The target is a DNA alkylation repair protein from Bacillota, possibly a single domain of it.

Target sequence: MKLNEVMKKLEELGTEQTKKTLMNHGICEPLFGVKITDMKKLVKYIKNDDDLVKELYNTGNYDVMYLAGLSINPKNTTKDLLEEWVKKSNCYAT

Starting minibinder: SEKISKFIETVQDLINSAMEVVEEQAKSSKNPKKVIKRAAPILHPFIYPYVNYYFEENGEDDEESEEEKEEVLDLLEDYLNKLVKKLMEKIKSQ

The two are predicted to dock like this:
Amino acid sequence: MKLNEVMKKLEELGTEQTKKTLMNHGICEPLFGVKITDMKKLVKYIKNDDDLVKELYNTGNYDVMYLAGLSINPKNTTKDLLEEWVKKSNCYAT
Amino acid sequence: SEKISKFIETVQDLINSAMEVVEEQAKSSKNPKKVIKRAAPILHPFIYPYVNYYFEENGEDDEESEEEKEEVLDLLEDYLNKLVKKLMEKIKSQ
């Protein structure tokens, strides 16, 4: 899948109810409000495309970044990469 | 077994490294408690691909392997949650 196709699919899967629940647990905008079980169904189309995983992570959208995390290649993921993702993901760290 | 114990320790070391970044971010944030609370949903998705990869390489296609995989997932999720809780308590005492 391409970035725009993943973004469109996640937006369609999002609900206001899930979005409110996530925000009540401290999740910041932007997000679509996608259930983890729905995101897991997309992993098979993403996990072998490390460039797409990086693009998804760089969107800054919570659900999209979560899907990127689910889809990493463990062989290629280092402590430095994980630390970089943590630094970029935390909306309260500025 | 010794092999799975070393795998678990490896993932725990990755989580520890990422949590050091979270602690550093909390020290310089206007909202340290929110920074720490945010860490769990940031790091949680990464557990799945590491565990999936290990059991794809080392597991059998049977019920015992699936039960062990679920136990390892629960153990690592609990480990992450305990680190977040410990860091939260540390910040509250400062």

All structures and outcomes described here come from computer predictions, and none is an experimental measurement.

## Variant 1

D13L+P45L is predicted to bind far more weakly than the starting design. The binder's Pro45, in helix 2, lies against target Tyr66, Gly69 and Leu70, while Asp13 in helix 1 has no consistent partner. The double mutant cannot be placed on the target with confidence. Leucine may be too large for proline's space, but the two mutations are not separated here.

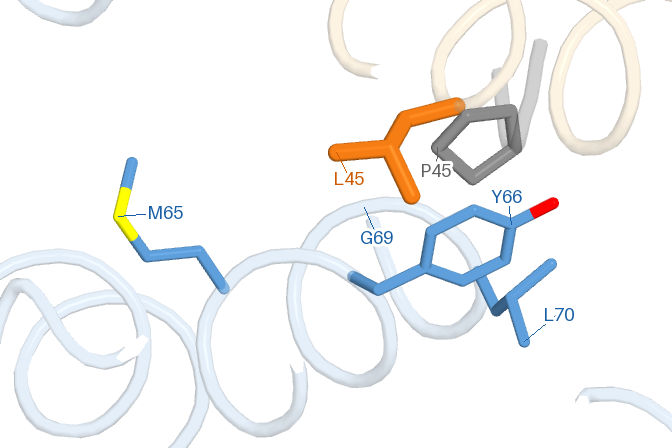
P45L beside target Met65, Tyr66, Gly69 and Leu70, with the old side chain in gray, the new one in orange and target residues in blue. In every panel, a dashed line is a polar contact in that particular model; only those that persist from model to model count as bonds in the text.

## Variant 2

With P45F+F46R, predicted affinity falls sharply, and again no reliable bound structure emerges. The binder's Phe46 normally sits among target Gly69, Ile72, Leu82 and Trp85, a largely nonpolar patch. Arginine would bring a charge into it, while phenylalanine adds bulk at position 45. Either could be responsible, and the starting design remains the running best.

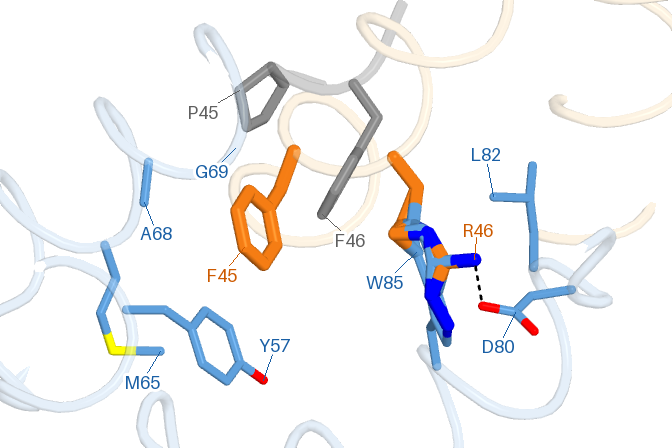
P45F+F46R with target Tyr57, Gly69, Leu82 and Trp85 among the surrounding residues.

## Variant 3

N31H+Y53D is predicted to bind more tightly. In the binder's loop, Asn31 only grazes target Tyr92, whereas His31 rests against it. In helix 2, Tyr53 lies on target Pro74 and Lys75; Asp53 keeps the proline contact and forms a salt bridge with the lysine. The binder's Glu57 also pairs with Lys75, although its Tyr50 leaves target Thr77.

Matching a positive side chain with acidic ones is a plausible source of the gain, but the histidine may contribute too. Both mutations are carried forward in the new running best.

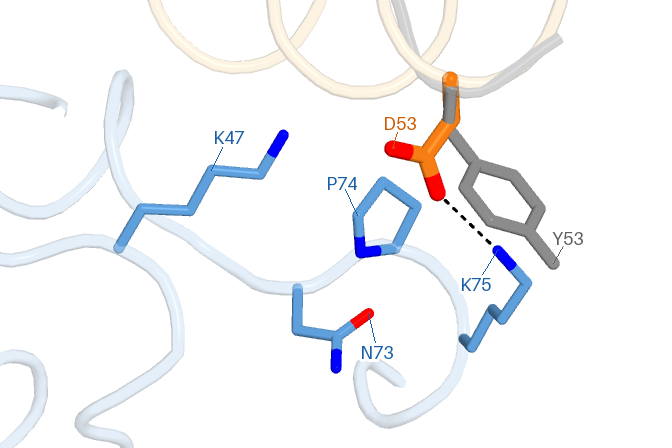
Y53D near target Lys47, Asn73, Pro74 and Lys75.

## Variant 4

P45V sends computed binding steeply down. Valine touches the same target residues as proline, Tyr66, Gly69 and Leu70, but the fit changes elsewhere. The binder's Ile42 loses target Val86 and Asn90, and its Ser17 loses a hydrogen bond to target Glu83. Valine branches close to the backbone, so it may prop the helix away from a surface that needs a close approach.

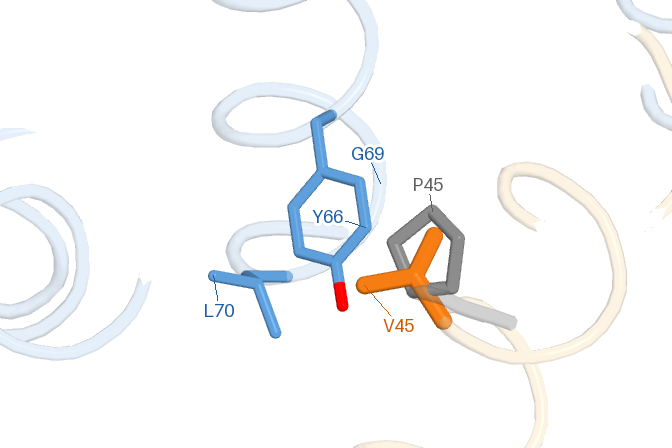
P45V against target Tyr66, Gly69 and Leu70.

## Variant 5

Q25N+P45S leaves predicted binding about the same. Ser45 keeps proline's contacts with target Tyr66, Gly69 and Leu70. In helix 1, Gln25 hydrogen-bonds to the backbone of target Lys87 and touches Ala93, while the shorter Asn25 meets Asn90 instead. The result suggests that a small side chain can stand in for proline, even a polar one. Neither mutation is kept.

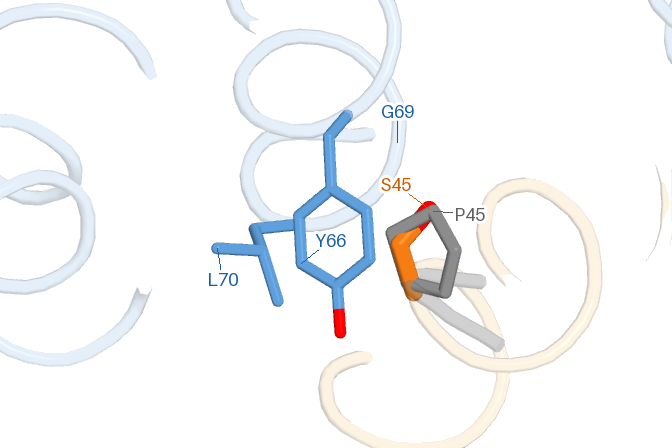
P45S alongside target Tyr66, Gly69 and Leu70.

## Variant 6

S17A has essentially no effect on predicted affinity. Ser17, in the binder's helix 1, touches target Lys79 and hydrogen-bonds to Glu83. Alanine keeps the first contact but has no hydroxyl for the second. That bond appears dispensable, perhaps because water can satisfy the same groups. Serine stays in the running best.

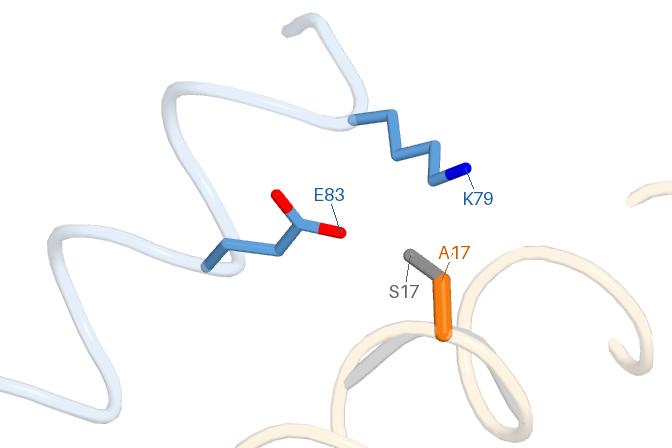
S17A near target Lys79 and Glu83.

## Variant 7

Computed binding holds steady with K34S, which is not retained. Lys34 in the binder's helix 2 lies against target Tyr92, and serine still reaches that residue. The lysine's length and positive charge therefore seem to add little here.

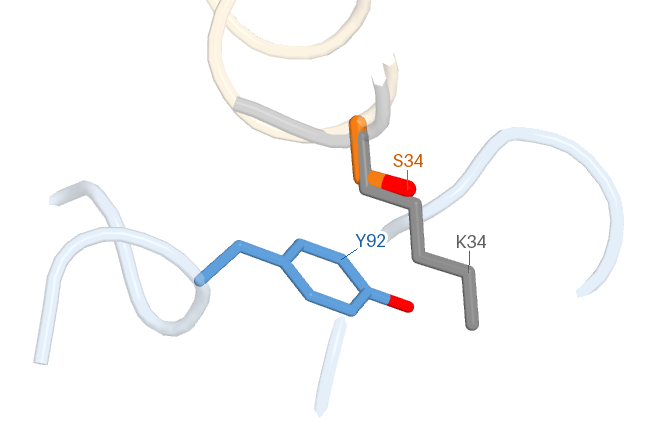
K34S next to target Tyr92.

## Variant 8

L14E+Y50E is expected neither to help nor to hurt. In helix 1, Leu14 contacts target Lys79, while Glu14 only skims it and nearby Thr77, Thr78 and Leu82. In helix 2, Tyr50 lies on target Pro74, and Glu50 shifts to Thr77. The binder's Asp13 gains a salt bridge to Lys79, but its Arg38 loses target Ile27 and Tyr62. Gains and losses may cancel, and the running best is unchanged.

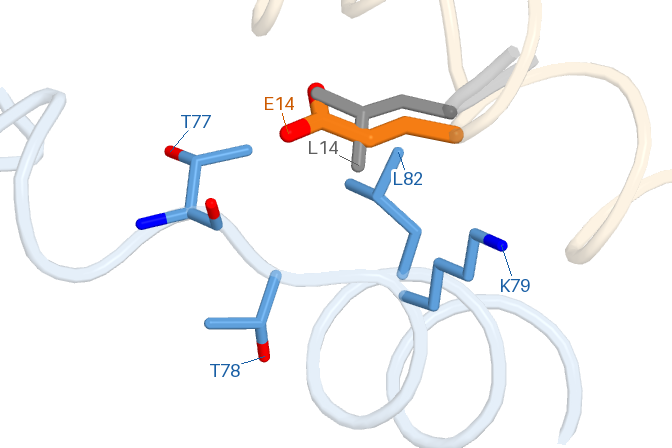
L14E with target Thr77, Thr78, Lys79 and Leu82.

## Variant 9

P45N is predicted to bind much more weakly. Asparagine keeps proline's contacts with target Tyr66, Gly69 and Leu70, and even adds a hydrogen bond to the Tyr66 backbone. However, the binder's His44 loses its own bond to Tyr66, and its Leu43 separates from target Val86. Since serine is tolerated, size is a likelier problem than polarity alone. A new hydrogen bond need not make up for a poorer fit.

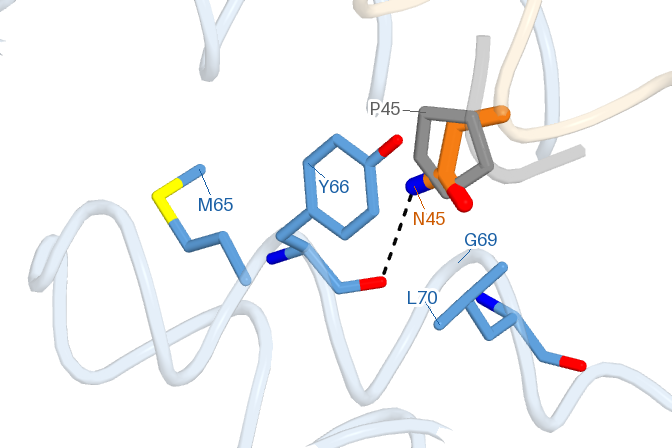
P45N among target Met65, Tyr66, Gly69 and Leu70.

## Variant 10

For P45A+E56P, predicted binding is about unchanged, and neither mutation is adopted. Ala45 sits on target Tyr66, Gly69 and Leu70 as proline does, supporting the idea that this position needs compactness more than a ring. Farther along helix 2, Pro56 gives up the salt bridge between Glu56 and target Lys47. That pairing seems inessential, at least in this combination.

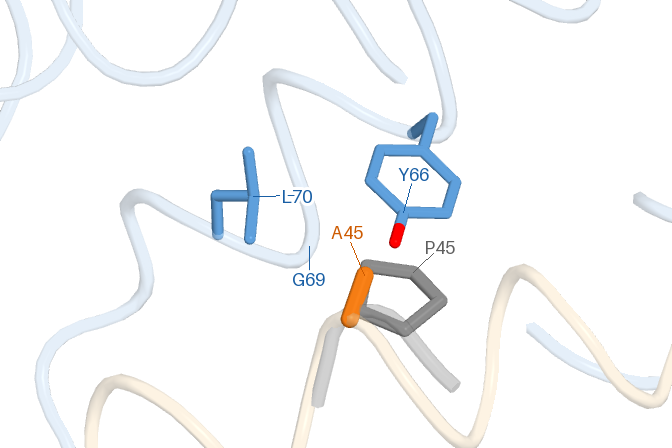
P45A facing target Tyr66, Gly69 and Leu70.

## Variant 11

H44N makes no appreciable difference to computed binding. His44 in the binder's helix 2 hydrogen-bonds to target Tyr66, whereas asparagine merely brushes it. As at position 17, a hydrogen bond can disappear with little apparent cost. The running best keeps histidine.

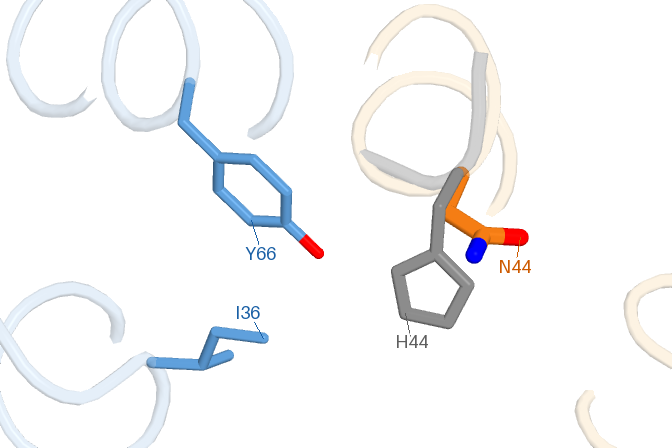
H44N near target Ile36 and Tyr66.

## Variant 12

With Y48L, predicted affinity rises. Both tyrosine and leucine at this helix 2 position contact target Lys40 and Leu70, and the only change elsewhere is that the binder's Ala18 leaves target Leu82. The contacts do not explain the gain. Leucine may fit more easily against Leu70 and the hydrocarbon part of Lys40, and it generally favors helices more than tyrosine does. Y48L joins N31H+Y53D in the running best.

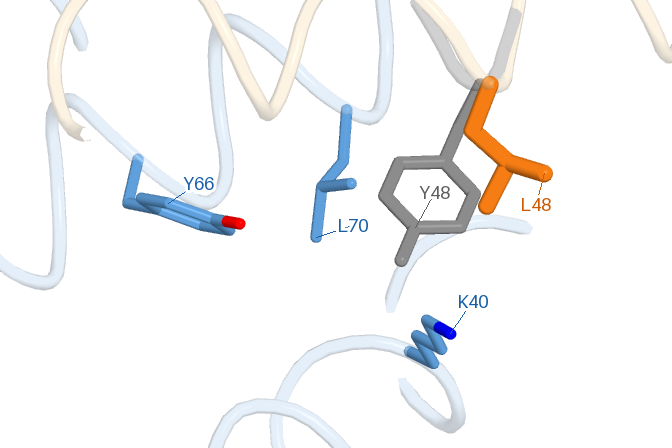
Y48L with target Lys40, Tyr66 and Leu70.

## Variant 13

V35M+H44W is expected to hurt binding badly. Both positions are in helix 2. Met35 preserves valine's backbone hydrogen bond to target Asn90 and its contacts with Tyr92 and Ala93, and also presses against Asn90. Trp44 loses histidine's bond to target Tyr66 and hardly meets it, while the binder's Val21 separates from target Val86.

Because H44N is neutral, the missing bond is unlikely to be the whole cause. Added bulk at either position may disturb the fit.

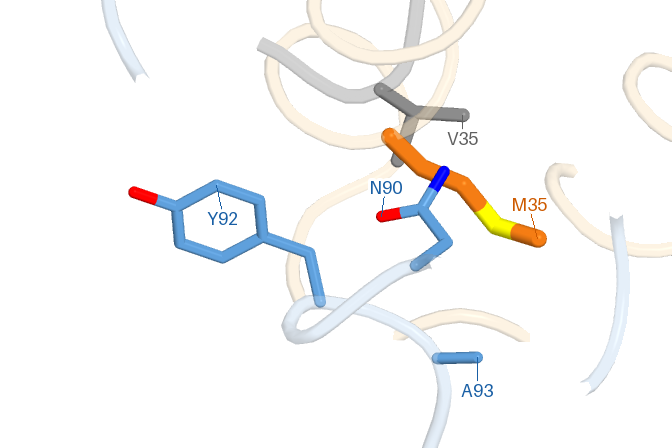
V35M beside target Asn90, Tyr92 and Ala93.

## Variant 14

P45M greatly reduces predicted binding. Of proline's target partners, methionine retains Tyr66 but loses Gly69 and Leu70. The binder's Leu48 also leaves target Lys40, and its Val21 leaves Val86. Even a flexible nonpolar chain seems too long for this spot, and the binder apparently shifts to make room.

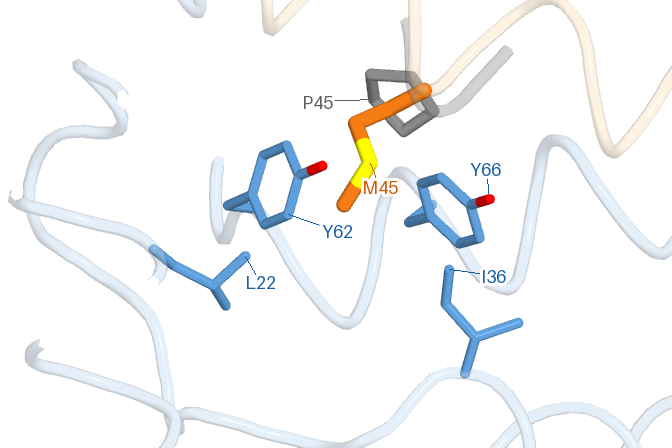
P45M, with the old binder overlaid on the new pose, near target Leu22, Ile36, Tyr62 and Tyr66.

## Variant 15

Predicted affinity drops a long way with P45Y. Tyrosine contacts and hydrogen-bonds to target Tyr66, but gives up proline's place on Gly69 and Leu70. Nearby, the binder's Pro41 loses target Ile27 and its Ile42 loses Val86. Glycine has no side chain, so a helix can lie very close over Gly69, and a large ring probably prevents that approach.

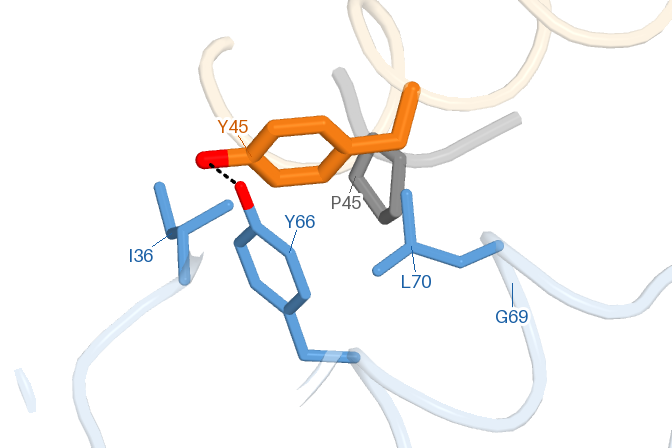
P45Y with target Ile36, Tyr66, Gly69 and Leu70.

## Variant 16

F46K is predicted to bind far more weakly. Lysine reaches the same target residues as phenylalanine: Gly69, Ile72, Leu82 and Trp85. Yet it replaces a broad nonpolar ring with a thin chain ending in a charge, and gains no salt bridge. The likely costs are looser packing and stripping water from that charge. This single mutation also suggests that F46R could have contributed to the loss in variant 2.

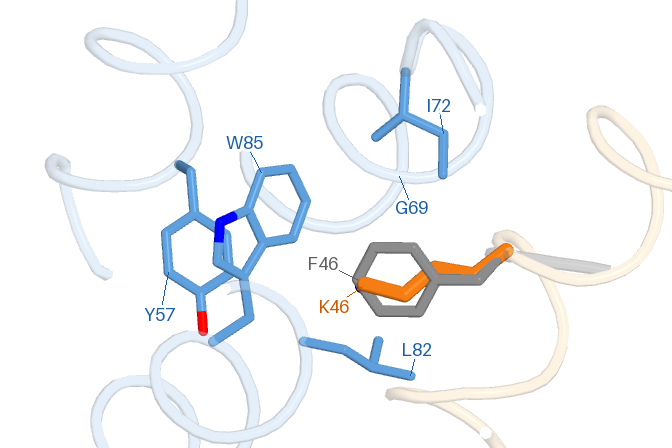
F46K surrounded by target Tyr57, Gly69, Ile72, Leu82 and Trp85.

## Variant 17

R38H+P49A improves predicted binding. Both sites are in helix 2. Arg38 contacts target Ile27, Tyr62 and Asn90; histidine drops Tyr62 and adds Cys91 and Tyr92. Ala49 keeps proline's contacts with target Leu70 and Ile72 but loses Pro74. Elsewhere, the binder's Phe46 gains target Tyr57 and its Asp53 adds a salt bridge to Lys47, while Leu48 leaves Lys40.

Histidine may nestle better against the target's loop, and alanine restores a backbone NH that could steady the helix. Neither is tested alone, so the credit belongs to the pair, which enters the running best.

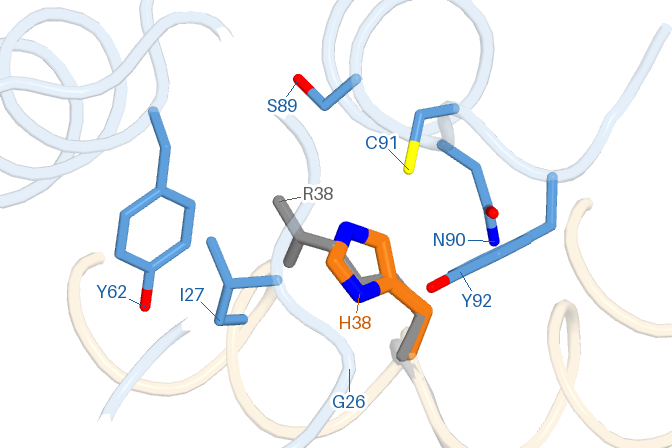
R38H with target Ile27, Tyr62, Asn90, Cys91 and Tyr92 among its neighbors.

## Variant 18

With S17I+Y50H, computed binding goes down. In helix 1, Ile17 extends serine's contact with target Lys79 to Leu82 and Glu83. In helix 2, His50 keeps target Pro74 but trades tyrosine's contact with Ile72 for contact and a hydrogen bond with Thr77. Meanwhile the binder's Phe46 loses target Tyr57 and Gly69. Loosening that ring may outweigh the new contacts, though it is unclear which mutation causes it. Both are discarded.

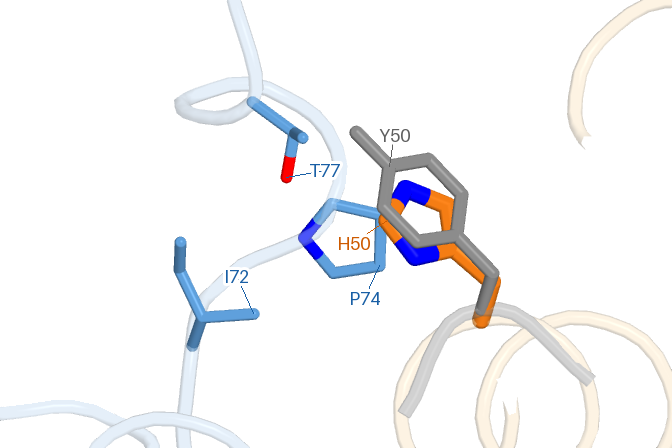
Y50H near target Ile72, Pro74 and Thr77.

## Variant 19

V21F+A39L is predicted to bind much more weakly. Val21 in helix 1 fits against target Glu83, Val86 and Lys87, but phenylalanine retains only Glu83. Ala39 in helix 2 has no regular partner, whereas Leu39 reaches target Val86, Ser89 and Asn90. The binder's Gln25 and Val35 lose their hydrogen bonds to target Lys87 and Asn90, respectively, though other bonds form nearby. Together, the larger side chains probably crowd the area around Val86. Neither is carried forward.

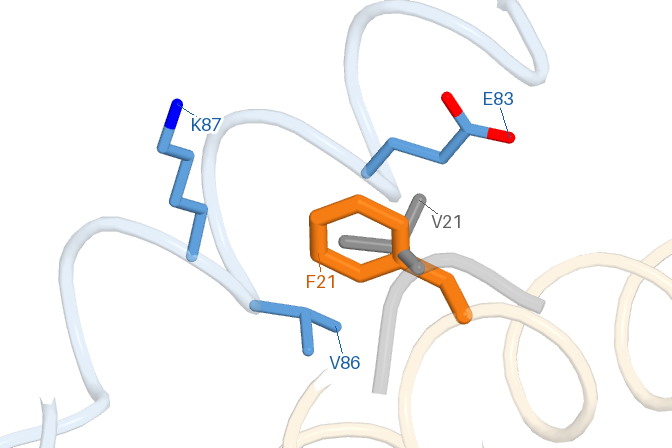
V21F beside target Glu83, Val86 and Lys87.

## The resulting design

The best design overall is variant 17, which carries N31H+R38H+Y48L+P49A+Y53D. It is predicted to bind far more tightly than the starting design, and its interface is modelled with confidence.

Final sequence: SEKISKFIETVQDLINSAMEVVEEQAKSSKHPKKVIKHAAPILHPFILAYVNDYFEENGEDDEESEEEKEEVLDLLEDYLNKLVKKLMEKIKSQ

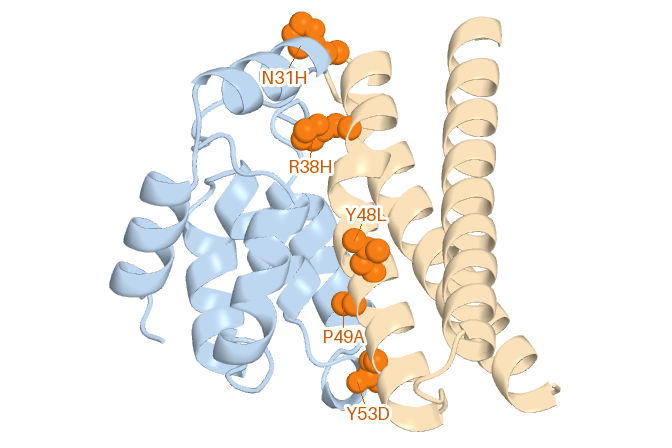
The final complex, with the target in pale blue, the binder in pale orange and side chains that differ from the start as orange spheres.

## What the predictions favor

The predictions favor a binder whose helix 2 lies close against the target, with positions 45 and 46 at the center. Position 45 needs a compact side chain over target Tyr66, Gly69 and Leu70. Proline fits, and alanine and serine are tolerated in the pairs tested. Position 46 is best left as phenylalanine, in the largely nonpolar patch formed by target Tyr57, Gly69, Ile72, Leu82 and Trp85.

Around this center, the favored side chains are modest in size. Leucine is preferred to tyrosine at position 48, against target Leu70. Ala49 on target Leu70 and Ile72 is favored together with His38 near target Ile27 and the Asn90 to Tyr92 loop. The binder's Val21 and Ile42 cover target Val86. Farther along helix 2, acidic residues suit target Lys47 and Lys75, notably Asp53, whose predicted benefit comes paired with His31.

The clearest things to avoid are branched or larger side chains at position 45 and a positive charge at 46. Enlarging positions 21 and 39 together, or 35 and 44 together, is also disfavored. The hydrogen bonds from Ser17 and His44 and the charge on Lys34 each appear optional. Across these variants, close fit and well-matched chemistry are better guides to predicted affinity than simply adding contacts.